Scientist: A tryptophan sits in a loop at the heart of this site, on a contact-dependent growth inhibition immunity protein from Nocardioides. The binder is an antibody Fv, with heavy (HC) and light (LC) chains each numbered sequentially.

Target: MPTLSEFVAGFLHQDWPDDFATVDDVAREYLALEPHKASTLARDVRTLLDGDHSEDDLRRILEGLGSQYWPPGDGITHREYLQGLLRIAETGGPASRE

Starting design: VH: QVQLVESGPGLVQPSQSLSITCTVSGFSLTDYAVHWVRQSPGKGLEWLGVIFGNGYTYYNAAFISRLSITKDNSKSQVFFKMNSLQPNDTAVYYCDRGDPGKSGMDYWGQGTLVTVSA VL: DVLMTQSPLSLPVSLGDQASISCRSSQTVQRSFGINYLEWYLQKPGQSPKLLIYKGSNRAYGVPDRFSGSGSGTDFTLKISRVEAEDLGVYYCFQVYQPNFTFGGGTKLEIK

A model of the two together, with the target as the first chain:
Amino acid sequence: MPTLSEFVAGFLHQDWPDDFATVDDVAREYLALEPHKASTLARDVRTLLDGDHSEDDLRRILEGLGSQYWPPGDGITHREYLQGLLRIAETGGPASRE
Amino acid sequence: QVQLVESGPGLVQPSQSLSITCTVSGFSLTDYAVHWVRQSPGKGLEWLGVIFGNGYTYYNAAFISRLSITKDNSKSQVFFKMNSLQPNDTAVYYCDRGDPGKSGMDYWGQGTLVTVSA
Amino acid sequence: DVLMTQSPLSLPVSLGDQASISCRSSQTVQRSFGINYLEWYLQKPGQSPKLLIYKGSNRAYGVPDRFSGSGSGTDFTLKISRVEAEDLGVYYCFQVYQPNFTFGGGTKLEIK
Repeated sequence: MPTLSEFVAGFLHQDWPDDFATVDDVAREYLALEPHKASTLARDVRTLLDGDHSEDDLRRILEGLGSQYWPPGDGITHREYLQGLLRIAETGGPASRE
Repeated sequence: QVQLVESGPGLVQPSQSLSITCTVSGFSLTDYAVHWVRQSPGKGLEWLGVIFGNGYTYYNAAFISRLSITKDNSKSQVFFKMNSLQPNDTAVYYCDRGDPGKSGMDYWGQGTLVTVSA
Repeated sequence: DVLMTQSPLSLPVSLGDQASISCRSSQTVQRSFGINYLEWYLQKPGQSPKLLIYKGSNRAYGVPDRFSGSGSGTDFTLKISRVEAEDLGVYYCFQVYQPNFTFGGGTKLEIK
């Protein structure tokens, strides 16, 4: 999961200020800076989602990658967050804009 | 118009089970979490558990052995079941919507009073 | 469990006064991005609680700007700049930092 690890370590780290309105904006900024990584991010996230992981497993994996984002504080599960991240990575390809 | 409505039995005898149905409208249960909270004179507000859009649940550890939260997305209903009620379980029980974008329980039901006879 | 301690238990005011309500957590409720997983609710007499503030300082939709939340980490304050009759009731803080999610004991805002 090299691209997911890079994203989590660099962008879901506590050093980021409150400039973003949502956690999804963090992912969009990553892909705006690194648009060629959208397909490998999607692959890494899909691999994680397709694994036989519990909610607690996903929490431990993301925390182990350095994530400090807390999805239940936003009313979603870790799996739901990753599903949203996958959708952003799949729509954030070279020509994609919201 | 977002609305949540609790429907419960009112009176329950000791050691019986409590079943409450939360019927929601104006939003999809696949998109929002639903929390359960109760309020009693002795304990104030107590968070009991949550069911997320994907069906995963967290429970308050003090209740996990006797509490089950489930739902039927197609019926827009969340089901609260608690076993082995005692008089100190007398409370108003609420279901509440958790907003995934803003965090917080932004819409609450009117609550249903459950009295456990002494 | 994260223990949430509110003070005062009762806050008598005159209409038009500023009011200030404190909430202290037994451990930090702040996470990444400086986000404080702390909420404020108002329960008016005979009503369900209503969300006022989320993430420490953000006003919920429709909440008047006379309400403000501040603080970080373990110490939080809700301020009402000019108390109106519709503001009377019991105020609760609530943490969504970690399960079990927990409420404070409440602060009753009432007329002198």

Colleague: That is Trp70; residues without HC or LC are the target's. Every structure and binding outcome here is computed, with no measurement behind it.

Scientist: The first step mutates HC Asn54 to Asp, HC Ser103 to Gly and LC Tyr97 to Val. The old residues hydrogen-bond, respectively, to Thr77 and Glu80, to Gly73, and to Trp70. Which way does predicted affinity move?

Colleague: Upward, making this the best design so far. HC Asp54 keeps its bonds and adds packing against Thr77, though near the like charges of Glu55 and Glu80. The other two lose their bonds, so the contacts hardly explain the gain.

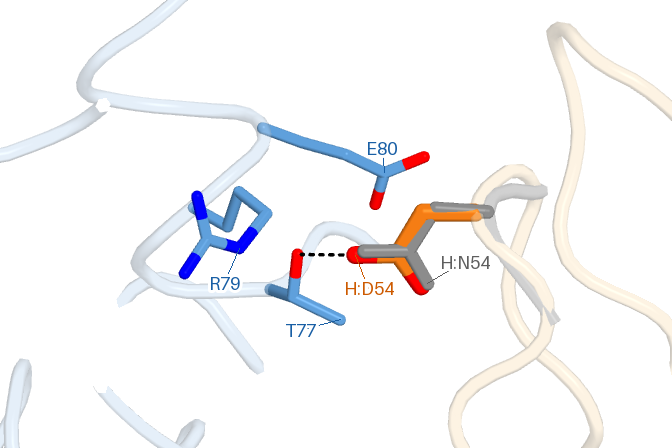
HC Asn54 to Asp beside Thr77, Arg79 and Glu80, with the old side chain gray, the new orange and target residues blue. Only one of the repeated predictions is pictured each time, with dashes for its possible hydrogen bonds; the text counts only contacts that most of the models share.

Scientist: Next come HC Phe52 to Leu, LC Phe33 to Pro and LC Gly34 to Arg. The first ring covers Pro72 and Gly75 through Thr77, the second meets Leu12, Gln14, Trp16 and Tyr69, and the glycine has no steady partner. Does predicted recognition improve?

Colleague: No, it worsens sharply, leaving no reliable pose. Lost packing or a distorted LC loop could be responsible.

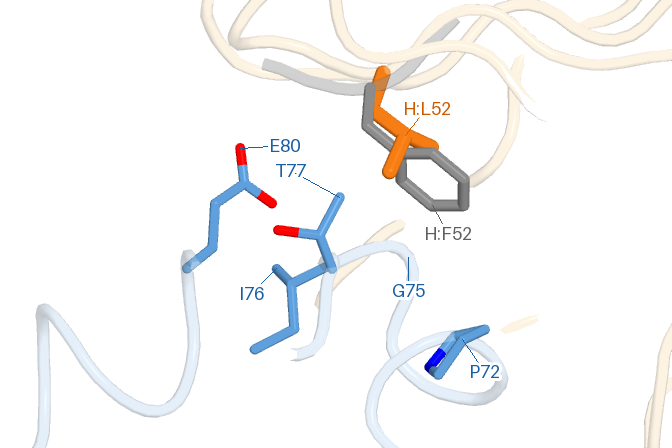
HC Phe52 to Leu beside Pro72, Ile76 and Thr77.

Scientist: HC Asp99 brushes Asp74 and Gly75, while LC Ser32 hydrogen-bonds to the backbone of Gln68 and Tyr69. Is modelled binding gained or reduced with HC Asp99 to Phe and LC Ser32 to Gly?

Colleague: Greatly reduced, with no dependable placement. Losing the serine hydroxyl may matter, but so may the added ring.

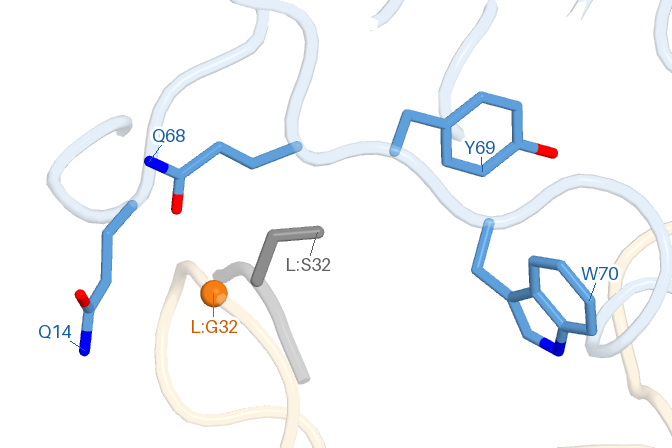
LC Ser32 to Gly on the earlier pose, near Gln68 and Tyr69.

Scientist: HC Pro100 only grazes Asp74, Gly75 and Ile76. HC Pro100 to Arg would impair predicted recognition. True?

Colleague: True. The pose shifts, with the arginine against Phe11 and Leu33 and salt-bridged to Glu34. HC Tyr56 leaves Thr77 and LC Ser32 loses its Gln68 bond, which probably outweighs the new contacts.

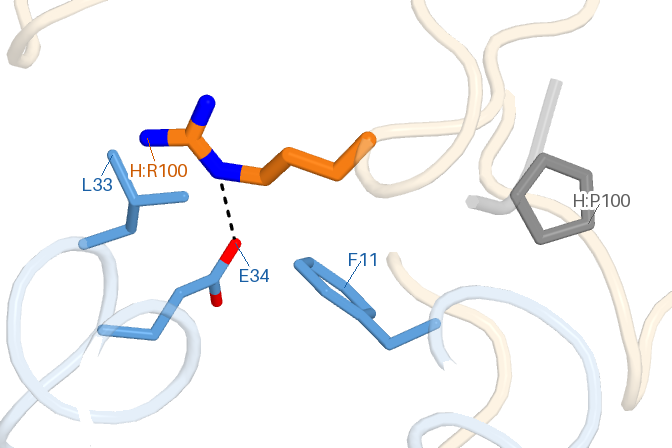
HC Pro100 to Arg near Phe11, Leu33 and Glu34, with the old binder laid onto the new pose.

Scientist: HC Tyr58 rests on Pro72, and LC Tyr37 on Trp70 and Gly73. Where does computed affinity go with HC Tyr58 to Glu and LC Tyr37 to Ala?

Colleague: Steeply downward, and no convincing complex emerges. The Trp70 loop likely needs aromatic cover from at least one of them.

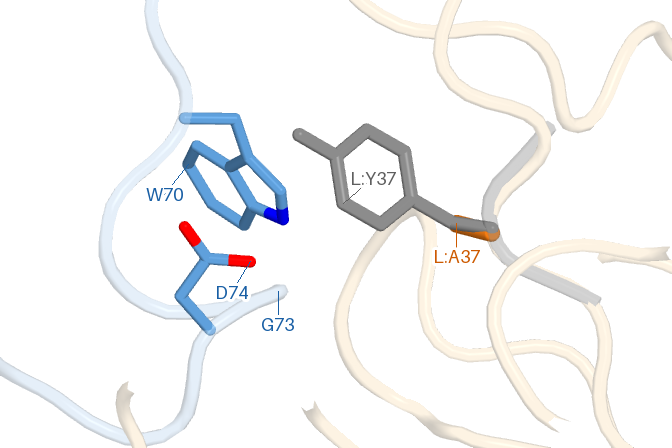
LC Tyr37 to Ala on the earlier pose, near Trp70 and Gly73.

Scientist: LC Val97 lightly touches Trp70. Does reverting LC Val97 to Tyr improve predicted recognition?

Colleague: No, it is about the same, so valine stays. A backbone bond to Trp70 returns while LC Ser32 loses its bond to Gln68, perhaps an even trade.

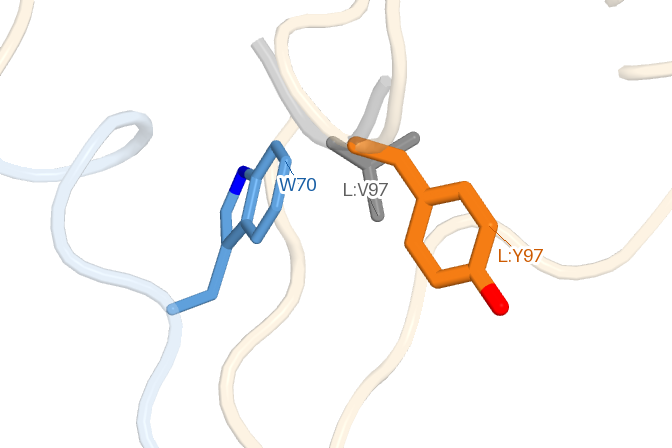
LC Val97 to Tyr beside Trp70.

Scientist: HC Tyr56 lies against Glu55 and Thr77, and LC Phe33 against the patch around Trp16. Is predicted binding gained or reduced with HC Tyr56 to Asn and LC Phe33 to Ile?

Colleague: Gained, and this becomes the best design so far. HC Asn56 still meets Glu55, and LC Ile33 makes a backbone-to-backbone bond with Gln14. HC Tyr58 now hydrogen-bonds to Glu55, and LC Arg31 salt-bridges Glu63. Smaller side chains may let these polar pairs form, though neither mutation can take sole credit.

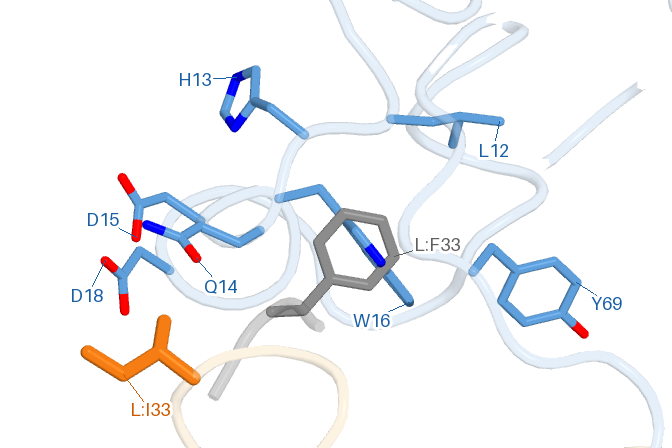
LC Phe33 to Ile near Leu12, Gln14, Trp16 and Tyr69.

Scientist: Besides that HC Asn56 contact with Glu55, LC Ser32 now touches Pro17 and bonds to Trp16 and the Gln68 backbone. HC Asn56 to Asp with LC Ser32 to His would impair modelled recognition. True?

Colleague: True, severely, and the pose becomes uncertain. Aspartate may repel Glu55, and histidine may be too bulky for the serine's niche.

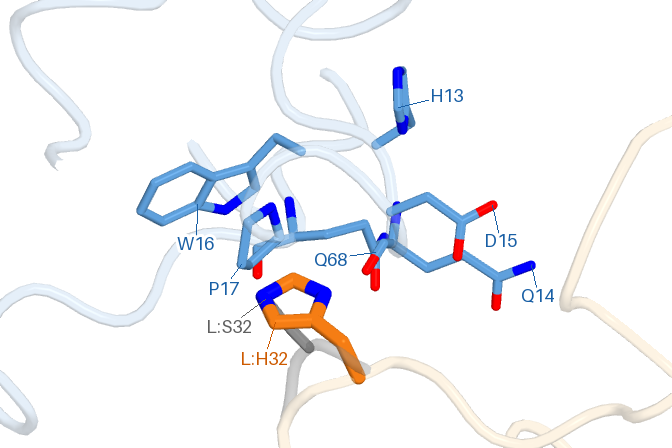
LC Ser32 to His near Trp16, Pro17 and Gln68.

Scientist: LC Phe101 just skims Trp70 and Pro72. Which way does predicted affinity move with LC Phe101 to Val?

Colleague: Far downward, without a trustworthy pose. Such light contact doesn't explain that; the ring perhaps supports the antibody's own loops.

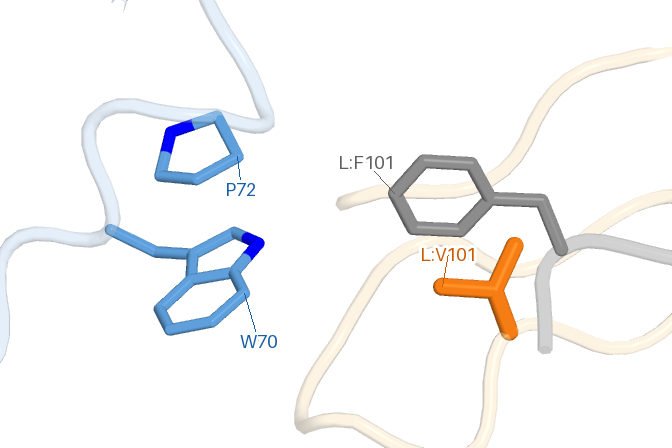
LC Phe101 to Val near Trp70 and Pro72.

Scientist: HC Pro100 still grazes Asp74 through Ile76, and LC Val97 grazes Trp70. Do HC Pro100 to Leu and LC Val97 to Ile improve computed recognition?

Colleague: No, it is essentially unaffected, and neither is kept. The leucine makes little contact, while the isoleucine's backbone bonds to Trp70. New packing by HC Phe52 and HC Tyr58 seems offset by losing the Glu63 salt bridge and LC Ser32's hold on Trp16 and Pro17.

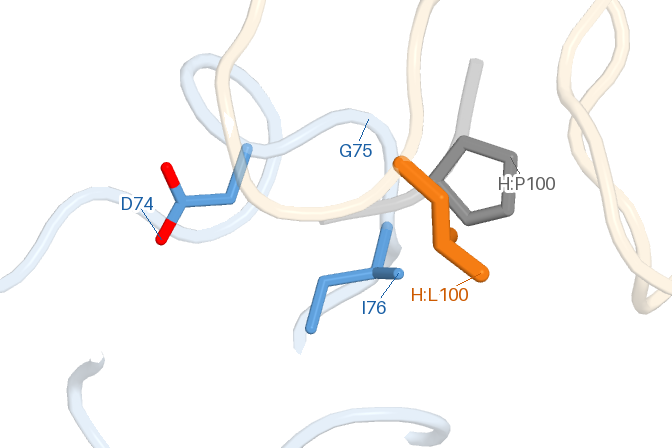
HC Pro100 to Leu near Asp74, Gly75 and Ile76.

Scientist: HC Asp54 bonds to Thr77 and Glu80, and LC Phe101 skims Trp70 and Pro72. Is predicted binding gained or reduced with HC Asp54 to Glu and LC Phe101 to Trp?

Colleague: Reduced. The glutamate keeps those bonds but sits near Glu55, and the tryptophan presses on Pro72. Repulsion or crowding is possible, but the contacts don't settle it.

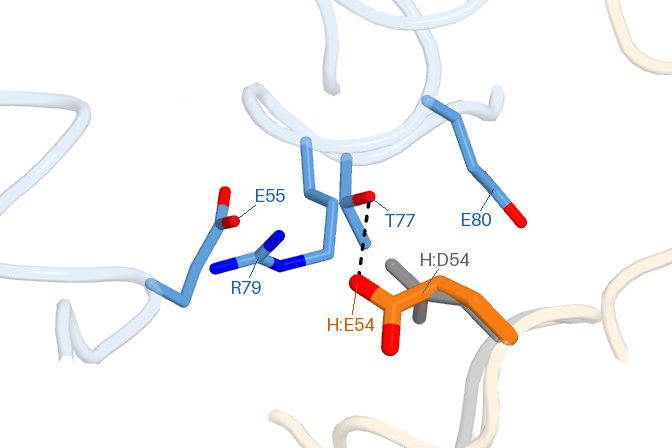
HC Asp54 to Glu near Glu55, Thr77 and Glu80.

Scientist: HC Phe52 covers Gly75 through Thr77, HC Gly53 brushes Glu80, and HC Gly103 brushes Gly73 through Gly75. HC Phe52 to Val, HC Gly53 to Arg and HC Gly103 to Arg would impair predicted recognition. True?

Colleague: True, drastically; no credible pose remains. Despite nearby acids, the arginines may lack room, and valine offers less surface than the ring.

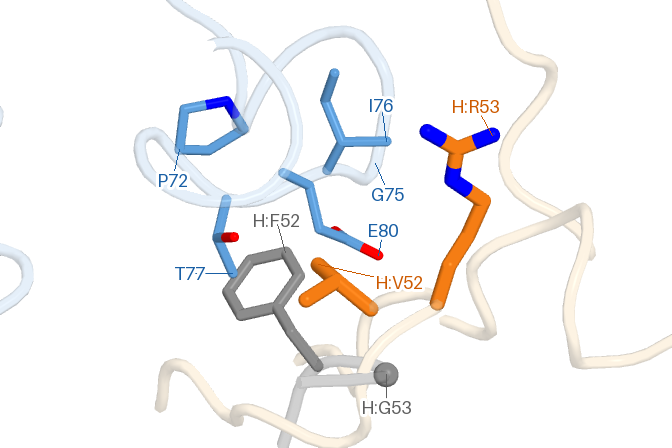
HC Phe52 to Val and HC Gly53 to Arg near Ile76, Thr77 and Glu80.

Scientist: HC Pro100 remains at the edge of Asp74 through Ile76. With HC Asn56 and LC Ile33 in place, where does HC Pro100 to Arg send predicted affinity?

Colleague: Upward, giving a new best design so far. This time the arginine lies against Ile76, and HC Phe52 regains Pro72. Its long side chain apparently adds packing, provided the surrounding interface holds the pose.

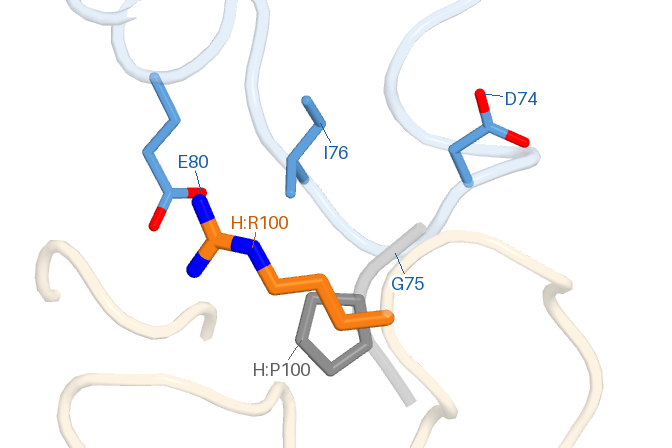
HC Pro100 to Arg near Asp74, Ile76 and Glu80.

Scientist: LC Val97 still only grazes Trp70. Does LC Val97 to Tyr improve modelled recognition in this background?

Colleague: No, it holds roughly steady, so valine remains. The backbone bond to Trp70 appears and the Glu63 salt bridge goes, possibly cancelling out.

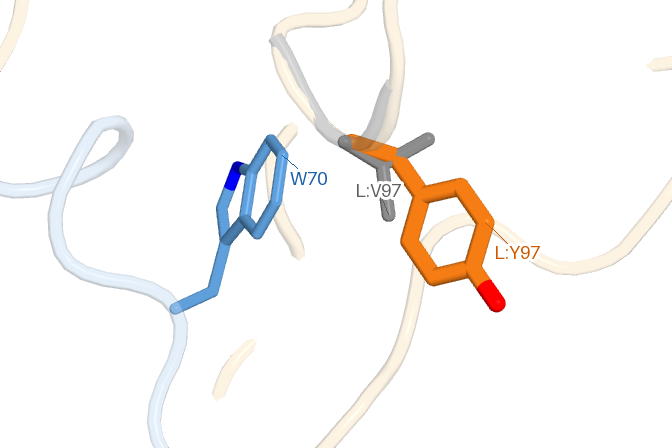
LC Val97 to Tyr next to Trp70.

Scientist: HC Asn56 now brushes Glu55 and Thr77, LC Gly56 has no steady partner, and LC Val96 bonds through its backbone to Trp70. Is predicted binding gained or reduced with HC Asn56 to Glu, LC Gly56 to Ala and LC Val96 to Thr?

Colleague: Heavily reduced, with no reliable docking. An acid beside Glu55 is again a suspect, though either LC mutation could contribute.

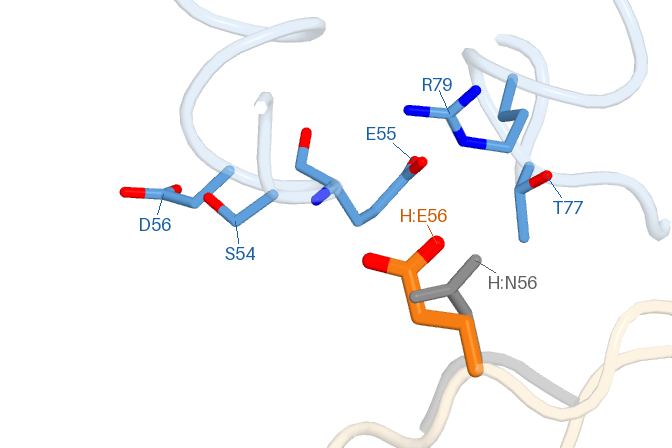
HC Asn56 to Glu on the earlier pose, near Glu55, Asp56 and Thr77.

Scientist: Which design comes out best overall?

Colleague: The one carrying HC Asp54, Asn56, Arg100 and Gly103 with LC Ile33 and Val97. It has a confidently modelled interface and is predicted to bind far better than the start.

Final design: VH: QVQLVESGPGLVQPSQSLSITCTVSGFSLTDYAVHWVRQSPGKGLEWLGVIFGDGNTYYNAAFISRLSITKDNSKSQVFFKMNSLQPNDTAVYYCDRGDRGKGGMDYWGQGTLVTVSA VL: DVLMTQSPLSLPVSLGDQASISCRSSQTVQRSIGINYLEWYLQKPGQSPKLLIYKGSNRAYGVPDRFSGSGSGTDFTLKISRVEAEDLGVYYCFQVVQPNFTFGGGTKLEIK

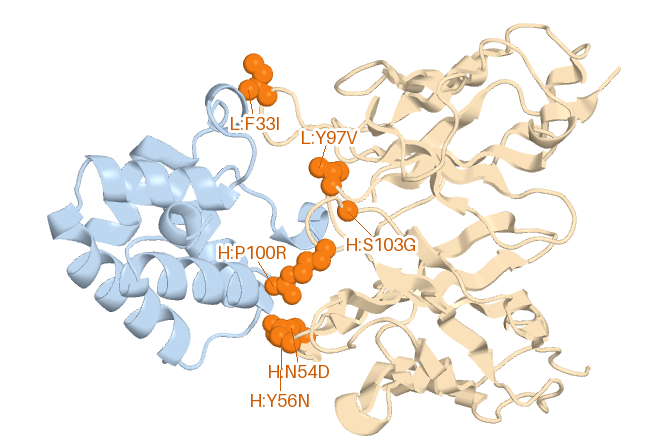
The whole final complex, target pale blue and binder pale orange, with side chains that differ from the start as orange spheres.

Scientist: What does this target want from a binder?

Colleague: The predictions favor close packing along Trp70 through Thr77, from aromatics at HC Phe52, HC Tyr58 and LC Tyr37, helped by LC Pro99 and, where the pose holds, HC Arg100. Around that core, positive LC Arg31 and LC Lys55 pair with Glu63 and Asp74, while short polar HC Asp54 and LC Ser32 bond to Thr77 and Trp16. Aliphatic LC Ile33 and LC Ile35 line Asp15 through Pro17. LC position 97 tolerates valine, isoleucine or tyrosine.

The clearest thing to avoid is shrinking LC Phe101 to valine. On the weaker evidence of combined mutations, the predictions also disfavor acids at HC position 56, replacing LC Ser32, crowding the HC glycines with arginine, and removing the core aromatics.